Substitutions in a helical minibinder against a pentapeptide repeat protein

The site on this pentapeptide repeat-containing protein from Nocardiaceae posed a problem of mixed chemistry. Glycines, alanines and threonines on its short strands and loops offered little hydrophobic bulk to grip, while aspartates, glutamates, arginines and lysines lay close by. A binder had to cover the small residues without stripping water from charges for which it supplied no partner. All structures and binding outcomes described here were predicted computationally, and none was measured.

Target sequence: MKKMRPIIQHINELSFAHCLSPSEDAPEASEDHSGAHFDDIDLANLRAEGTHFTQVVFTDVNFSDGHLARSHFNEVWIHQAQLIGTDLAETRWIDSQIGTSVLAGTALFDTEIFRVTFVGCKLTGVNLRGAELRDVSFVDCALREIDLSDTKMTDVTFPGSTVDDVRLDKARLHNVDLRDARAIGVASGYDSLTGMIISPHQLLDLAHEFALALGVTVSADEPSV

Starting binder, 63 residues long: MSEERRERREIYYAYFEQLRKAARELYEDDFIEDDELMEEVRAIFRQLFEAMYEEADRRAEEE

Here is the predicted structure of the unmutated complex.
Amino acid sequence: MKKMRPIIQHINELSFAHCLSPSEDAPEASEDHSGAHFDDIDLANLRAEGTHFTQVVFTDVNFSDGHLARSHFNEVWIHQAQLIGTDLAETRWIDSQIGTSVLAGTALFDTEIFRVTFVGCKLTGVNLRGAELRDVSFVDCALREIDLSDTKMTDVTFPGSTVDDVRLDKARLHNVDLRDARAIGVASGYDSLTGMIISPHQLLDLAHEFALALGVTVSADEPSV
Amino acid sequence: MSEERRERREIYYAYFEQLRKAARELYEDDFIEDDELMEEVRAIFRQLFEAMYEEADRRAEEE
Repeated sequence: MKKMRPIIQHINELSFAHCLSPSEDAPEASEDHSGAHFDDIDLANLRAEGTHFTQVVFTDVNFSDGHLARSHFNEVWIHQAQLIGTDLAETRWIDSQIGTSVLAGTALFDTEIFRVTFVGCKLTGVNLRGAELRDVSFVDCALREIDLSDTKMTDVTFPGSTVDDVRLDKARLHNVDLRDARAIGVASGYDSLTGMIISPHQLLDLAHEFALALGVTVSADEPSV
Repeated sequence: MSEERRERREIYYAYFEQLRKAARELYEDDFIEDDELMEEVRAIFRQLFEAMYEEADRRAEEE
């Protein structure tokens, strides 16, 4: 078990659970929220740019089309949320967990994501360009069509996850370990894979794409006479 | 700091509405159960990300 943070499955497992107070009001832009529990709230089209969340819980929250750019999330636990078309660009995430949630068409470019666990999430069409990820785990997630170009990733794992059609152009990878992933597909950036770790079985899954990236023609046809 | 960062952000937001629209098609269309249609939606995401990268790279080279 290499550096896996405990996965929090219930609110009462949080170290700050006893300090949580229910909130029925939407978060406001540029405010500090501490110790709040936002539960079963429709926050579609929320405008909360530059907002700071510390020791906050979101359960059953709809963030679709929300505007939360430049916000900070410190010790935040998110469960069963929808982040469809949500603007989270230039946000900072620290010591947080996002579970059983959907991220689709989500802007996460130029973010900082440190010591975060995504568990049981579906990420589709997510823009993570220029993000810095450090000590991040995607546990039992489905990642598809993710743009990781120009990222810096250090100590990132994908246990039980499917990773498909990701872009890694100009990415800087250090100890990005895919060996426990169930599937891997890289759409581009094959010249930026230094620091990626795969298993022998995964090598077989990627061999054709590696050959194509190197300019090798792969043919099952018999040679001509 | 960051004329180049502002330019990249402008490019990324220019494509964001199209990404949002594709995401809605994926999650609001109860009829995306056809493998070919699902791949068409995914291809839209791929094209948009490629366009964003190419435009950002082009602007970085215009010195």

The binder met the target with two helices. Each mutant was made from, and compared with, the best design at that point, called the template.

1. Asp57→Ala removed a carboxylate on binder helix 2 that had formed a salt bridge with target Lys170. The mutant was strongly disfavored by the calculation. It could not be placed reliably on the target, so its contacts were unknown, but loss of the charge pair was a plausible cause.

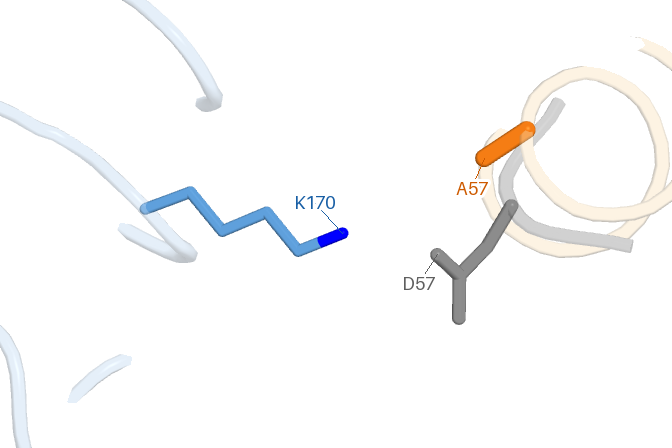
Asp57→Ala overlaid on the template's pose near target Lys170, with the old side chain gray, the new one orange and the target residue blue. Only one of the repeated predictions is pictured each time, with dashes for its possible hydrogen bonds; the text follows the consensus of the predictions, so the two can differ.

2. Tyr12→Phe took the hydroxyl from a helix 1 ring that rested against target Phe109 and Arg129. A much weaker binder was expected, and no dependable binding arrangement emerged. The hydroxyl had shown no hydrogen bond to the target, so the contacts did not explain the result, although a wholly nonpolar group may have been a poor fit beside Arg129.

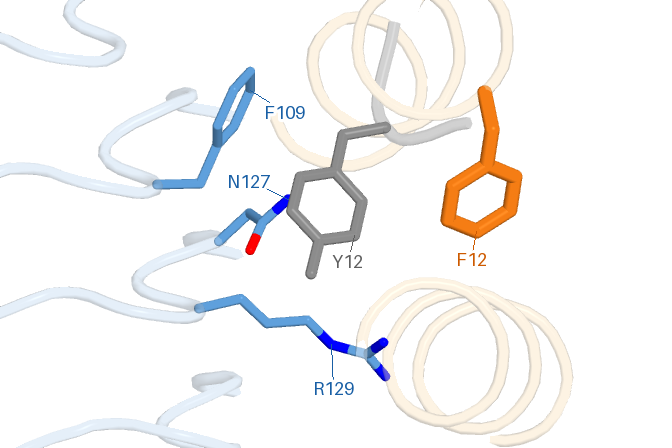
Tyr12→Phe overlaid on the template's pose, with target Phe109, Asn127 and Arg129.

3. Phe16→Asn put a small amide in place of the helix 1 ring covering target Gly85, Thr86, Asp87 and Ala107. This was predicted to be harmful. The mutant's position on the target was uncertain. Glycine and alanine leave backbone exposed for a broad ring to lie on, and asparagine probably covered too little of it.

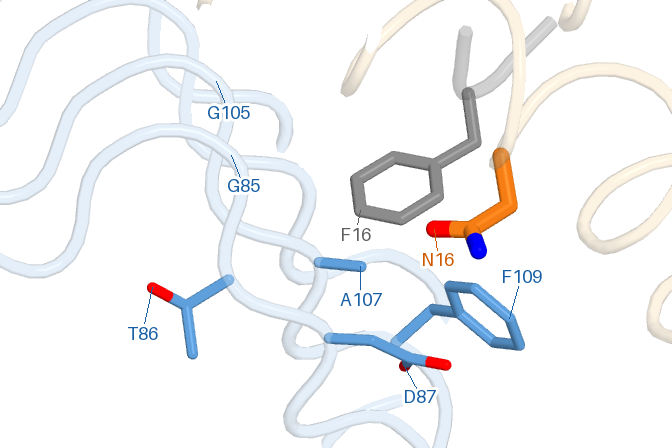
Phe16→Asn beside target Gly85, Thr86, Asp87 and Ala107.

4. Asp30→Glu added a methylene to an acidic residue of helix 2 that had no persistent contact with the target. The modelled interaction got stronger, and this mutant became the template. Glu30 likewise found no regular partner, while binder Arg5 gained packing against target Asp110 and binder Tyr53 lost it against target Ser149. These changes offered no clear explanation, though glutamate's greater helix propensity may have helped.

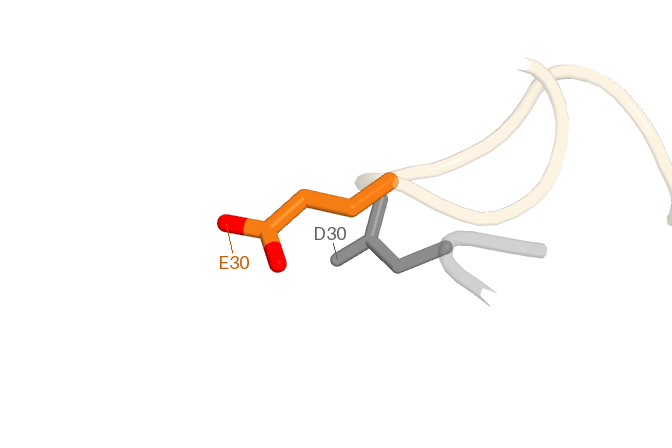
Asp30→Glu, with no target residue near enough to be drawn.

5. Tyr12→Asn exchanged the ring lying against target Phe109 and Arg129 for a short amide. The calculation strongly favored it, and it was carried forward with Glu30. Asn12 still touched Phe109 and now hydrogen-bonded to target Asn127. Elsewhere, binder Phe49 lost contact with target Val126, and binder Tyr53 with target Arg129. Together with the phenylalanine result, this suggested that a well-placed polar group mattered more here than aromatic surface.

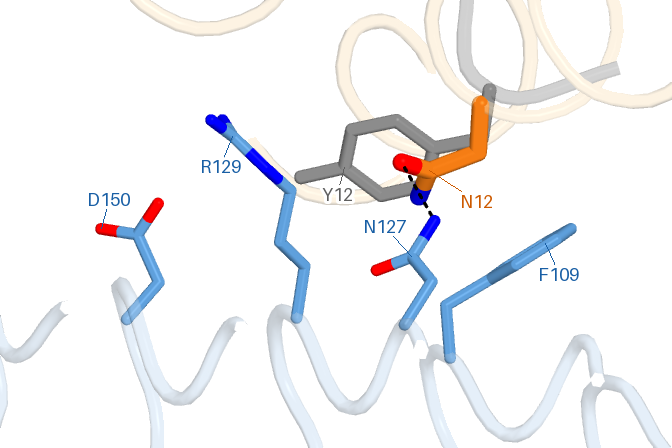
Tyr12→Asn among target Phe109, Asn127, Arg129 and Asp150.

6. Phe45→Leu replaced the helix 2 ring that lay over target Thr124, Gly125 and Glu145. The modelled interaction became far weaker. Leucine only grazed Gly125, the binder shifted, and binder Arg46 lost its salt bridges to target Glu145 and Asp165 while approaching the like charge of target Arg167. The flat ring had probably helped to position the helix and its charged side chains.

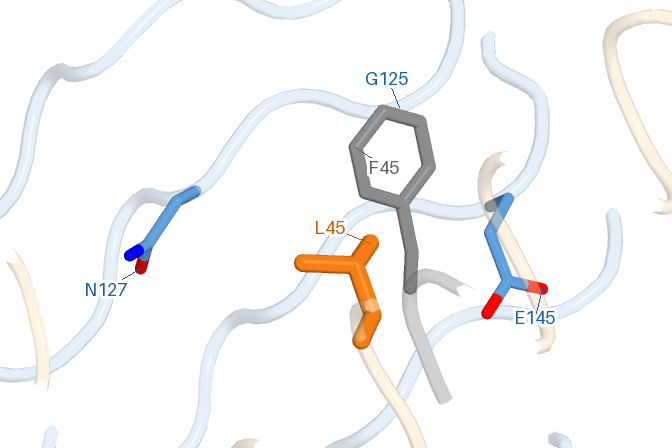
Phe45→Leu with target Gly125, Asn127 and Glu145, the template overlaid on the mutant's pose.

7. Arg20→Gln neutralized a helix 1 residue that formed a salt bridge with target Asp65 and a hydrogen bond to the backbone of target Gly85, packing against both. The substitution was predicted to be harmless but brought no clear gain, so the template kept arginine. Gln20 preserved the Gly85 contacts and gave up Asp65. The charge seemed dispensable, perhaps because binder Arg24 also paired with that aspartate.

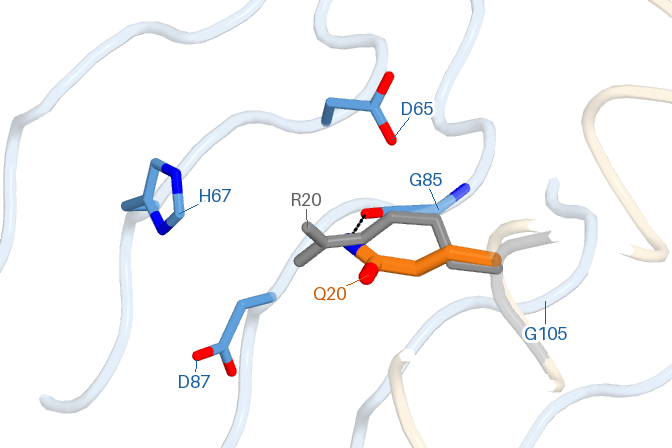
Arg20→Gln near target Asp65, His67 and Gly85.

8. Met52→Tyr introduced a ring on helix 2 where methionine, in this template, leaned on target Arg129. The mutant was expected to be a much weaker binder. Tyrosine kept that contact, but binder Arg20 lost its hydrogen bond to target Gly85, and binder Arg46 and Phe49 lost packing against target Glu145 and Arg167, respectively. The rigid ring may have been accommodated at the expense of the fit elsewhere.

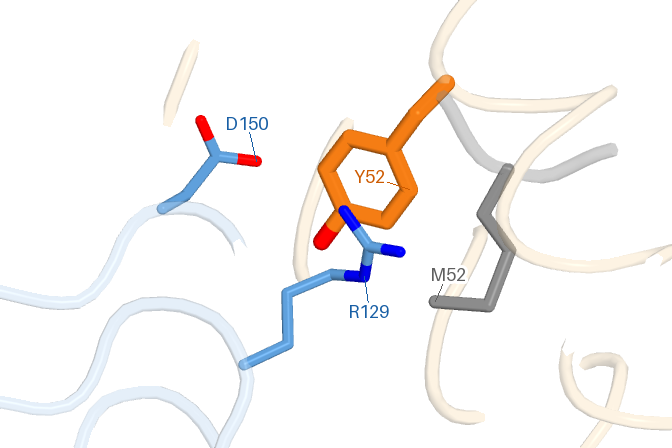
Met52→Tyr with target Arg129 and Asp150, the template overlaid on the mutant's pose.

9. Phe16→Trp enlarged the ring sitting on target Gly85, Asp87 and Ala107. It was disfavored by the calculation. Tryptophan retained those contacts and added target Thr86, yet the hydrogen bond from binder Arg20 to the Gly85 backbone disappeared. The indole probably crowded a patch that the two binder residues had to share.

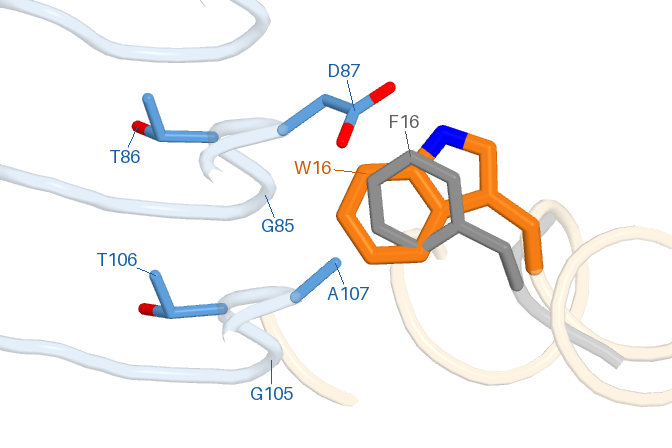
Phe16→Trp beside target Gly85, Thr86, Asp87 and Ala107.

10. Asp57→Gly deleted the side chain paired with target Lys170. This was predicted to be very harmful. Gly57 made no lasting contact, and binder Tyr27, Arg42 and Phe45 lost their respective contacts with target Ala104, Asp164 and Thr124. Glycine can loosen a helix, but helix-friendly alanine had also fared badly, making the missing carboxylate the likelier common cause.

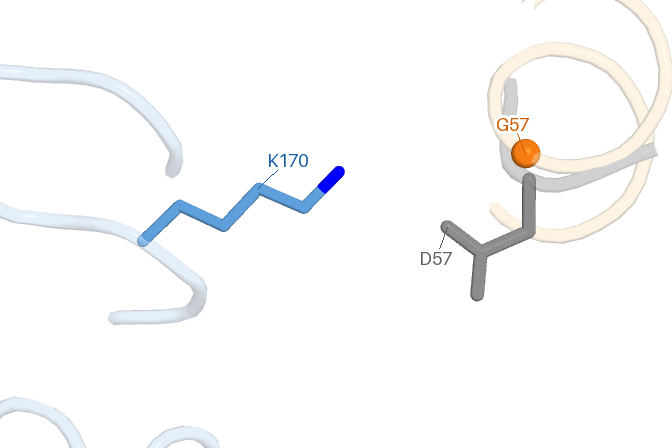
Asp57→Gly near target Lys170.

11. Phe16→Asn was tried again, now alongside Glu30 and Asn12, where the ring covered target Gly85, Asp87 and Ala107. The modelled interaction got much weaker. Asn16 merely brushed target Asp87, Ala107 and Phe109. Binder Tyr13 traded its hydrogen bond to target Asp87 for one to Glu90, and binder Arg20 gained bonds to target His67 and the Asp65 backbone. These polar contacts apparently could not replace the ring's packing.

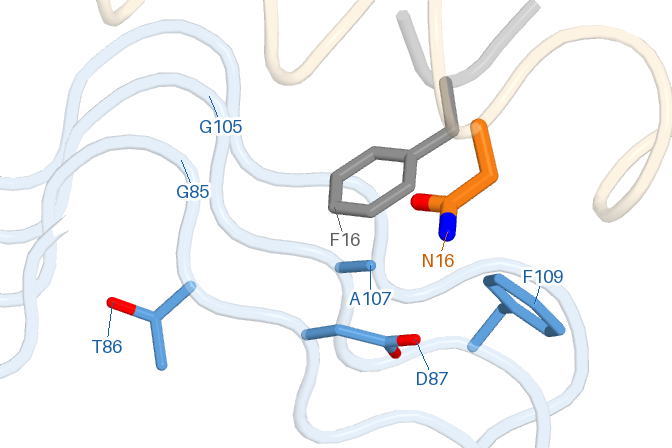
Phe16→Asn with target Gly85, Asp87, Ala107 and Phe109.

12. Tyr53→Phe removed the hydroxyl from a helix 2 ring in contact with target Asp169. The calculation heavily disfavored the mutant and gave it no trustworthy placement. The hydroxyl may have suited these charged surroundings, but no specific hydrogen bond accounted for the loss.

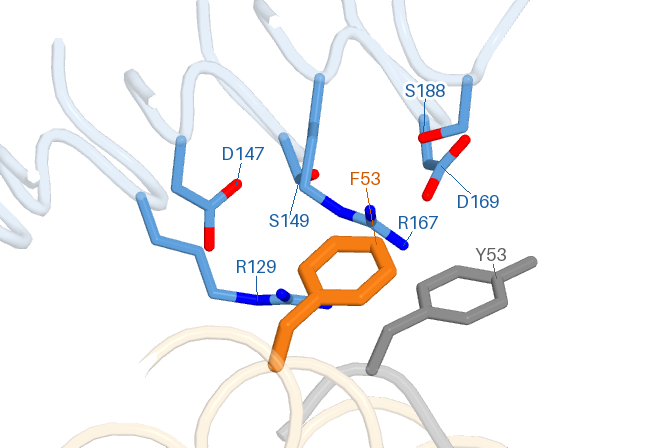
Tyr53→Phe among target Arg129, Ser149, Arg167 and Asp169.

13. Phe49→Gln placed an amide on helix 2 where the ring had contacted target Gly125, Asn127, Asp147 and Arg167, and the backbone had hydrogen-bonded to target Arg129. The mutant was expected to be a stronger binder and became the template. Gln49 hydrogen-bonded to target Arg129 and Ser149 and lay against Asp169. Binder Leu19 gained target Gly105 and Gly125, and binder Phe45 now covered the residues that Phe49 had packed against. The benefit plausibly came from adding polar bonds while a neighboring ring took over the packing.

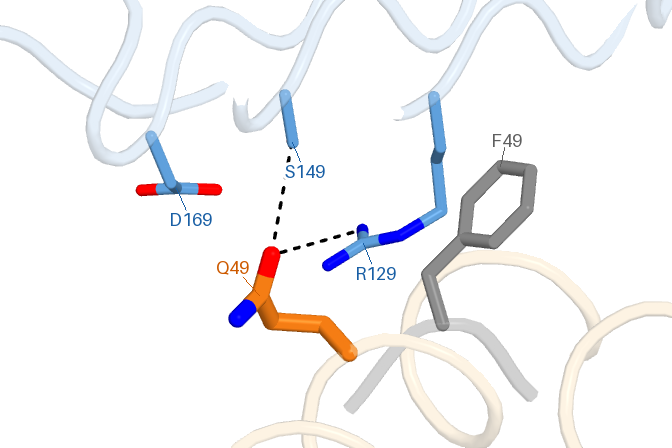
Phe49→Gln with target Arg129, Ser149 and Asp169, the previous template overlaid on the mutant's pose.

14. Phe45→Ile put a β-branched side chain in place of the ring now spanning target Gly125, Val126, Asn127, Glu145, Asp147 and Arg167. It was predicted to be severely harmful. Isoleucine reached only Glu145, and the binder moved. New salt bridges from binder Arg42 and Arg46 did not compensate. As with leucine, hydrophobicity without a broad, flat face seemed insufficient.

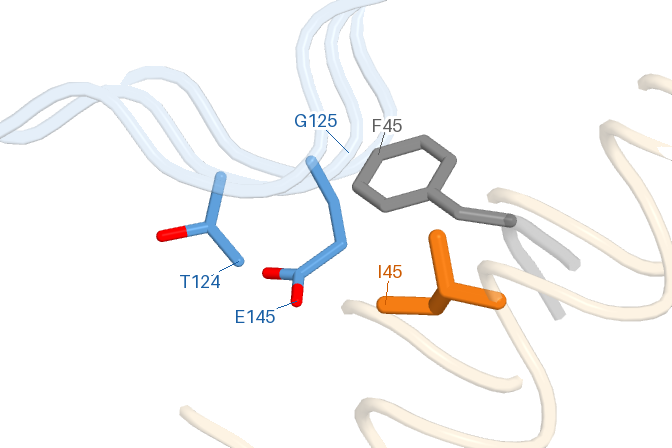
Phe45→Ile with target Thr124, Gly125 and Glu145, the template overlaid on the mutant's pose.

15. Ala23→Gln lengthened a helix 1 side chain whose methyl sat against target Ala104. The modelled interaction weakened greatly. Glutamine made only glancing contact with target Ile84, while binder Leu19 lost target Gly105 and Gly125, and binder Tyr27 lost Ile84. There was probably too little room for it where the helix approached the target closely.

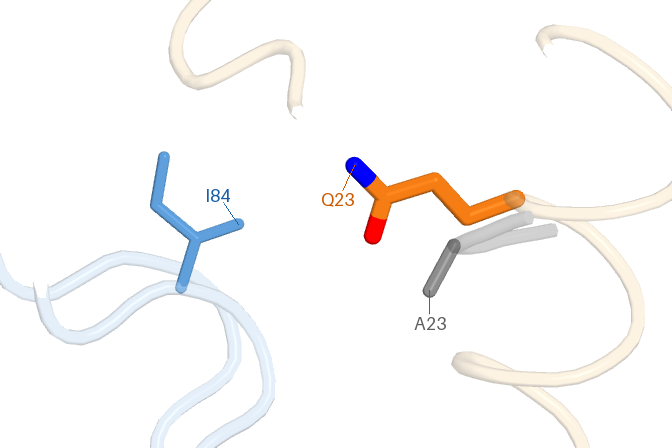
Ala23→Gln with target Ile84, the template overlaid on the mutant's pose.

The best design was mutant 13, carrying Tyr12→Asn/Asp30→Glu/Phe49→Gln. It was expected to be a far stronger binder than the starting design, and its interface was predicted with confidence.

Final sequence: MSEERRERREINYAYFEQLRKAARELYEDEFIEDDELMEEVRAIFRQLQEAMYEEADRRAEEE

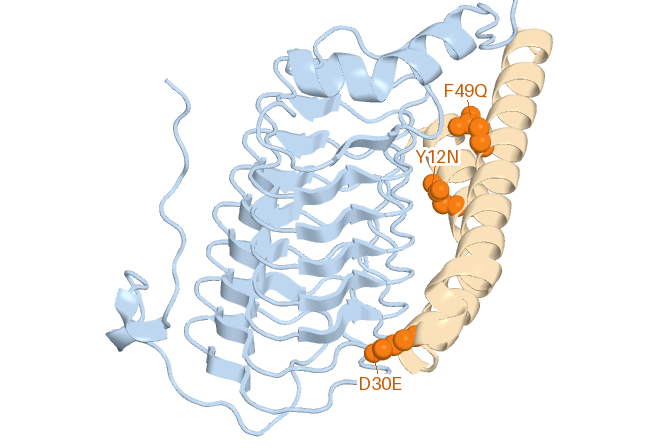
The whole final complex, with the target pale blue, the binder pale orange and the side chains that differ from the start as orange spheres.

The predictions favored phenylalanine at binder positions 16 and 45, lying over the patches around target Gly85 and Gly125, with a small residue at binder position 23 and flexible methionine at 52. Against the target's polar Asn127, Arg129 and Ser149, they preferred hydrogen-bonding amides at binder positions 12 and 49. They also favored glutamate at binder position 30, away from the interface, tyrosine at 53 and aspartate at 57, although in the final model target Lys170 touched Tyr53 and no longer paired with Asp57. Binder position 20 tolerated a neutral side chain that kept the hydrogen bond to the target backbone. The choices to avoid, by the same predictions, were asparagine or tryptophan at 16, branched aliphatic residues at 45, added bulk at 23 or 52, phenylalanine at 12 or 53, and removal of the acid at 57.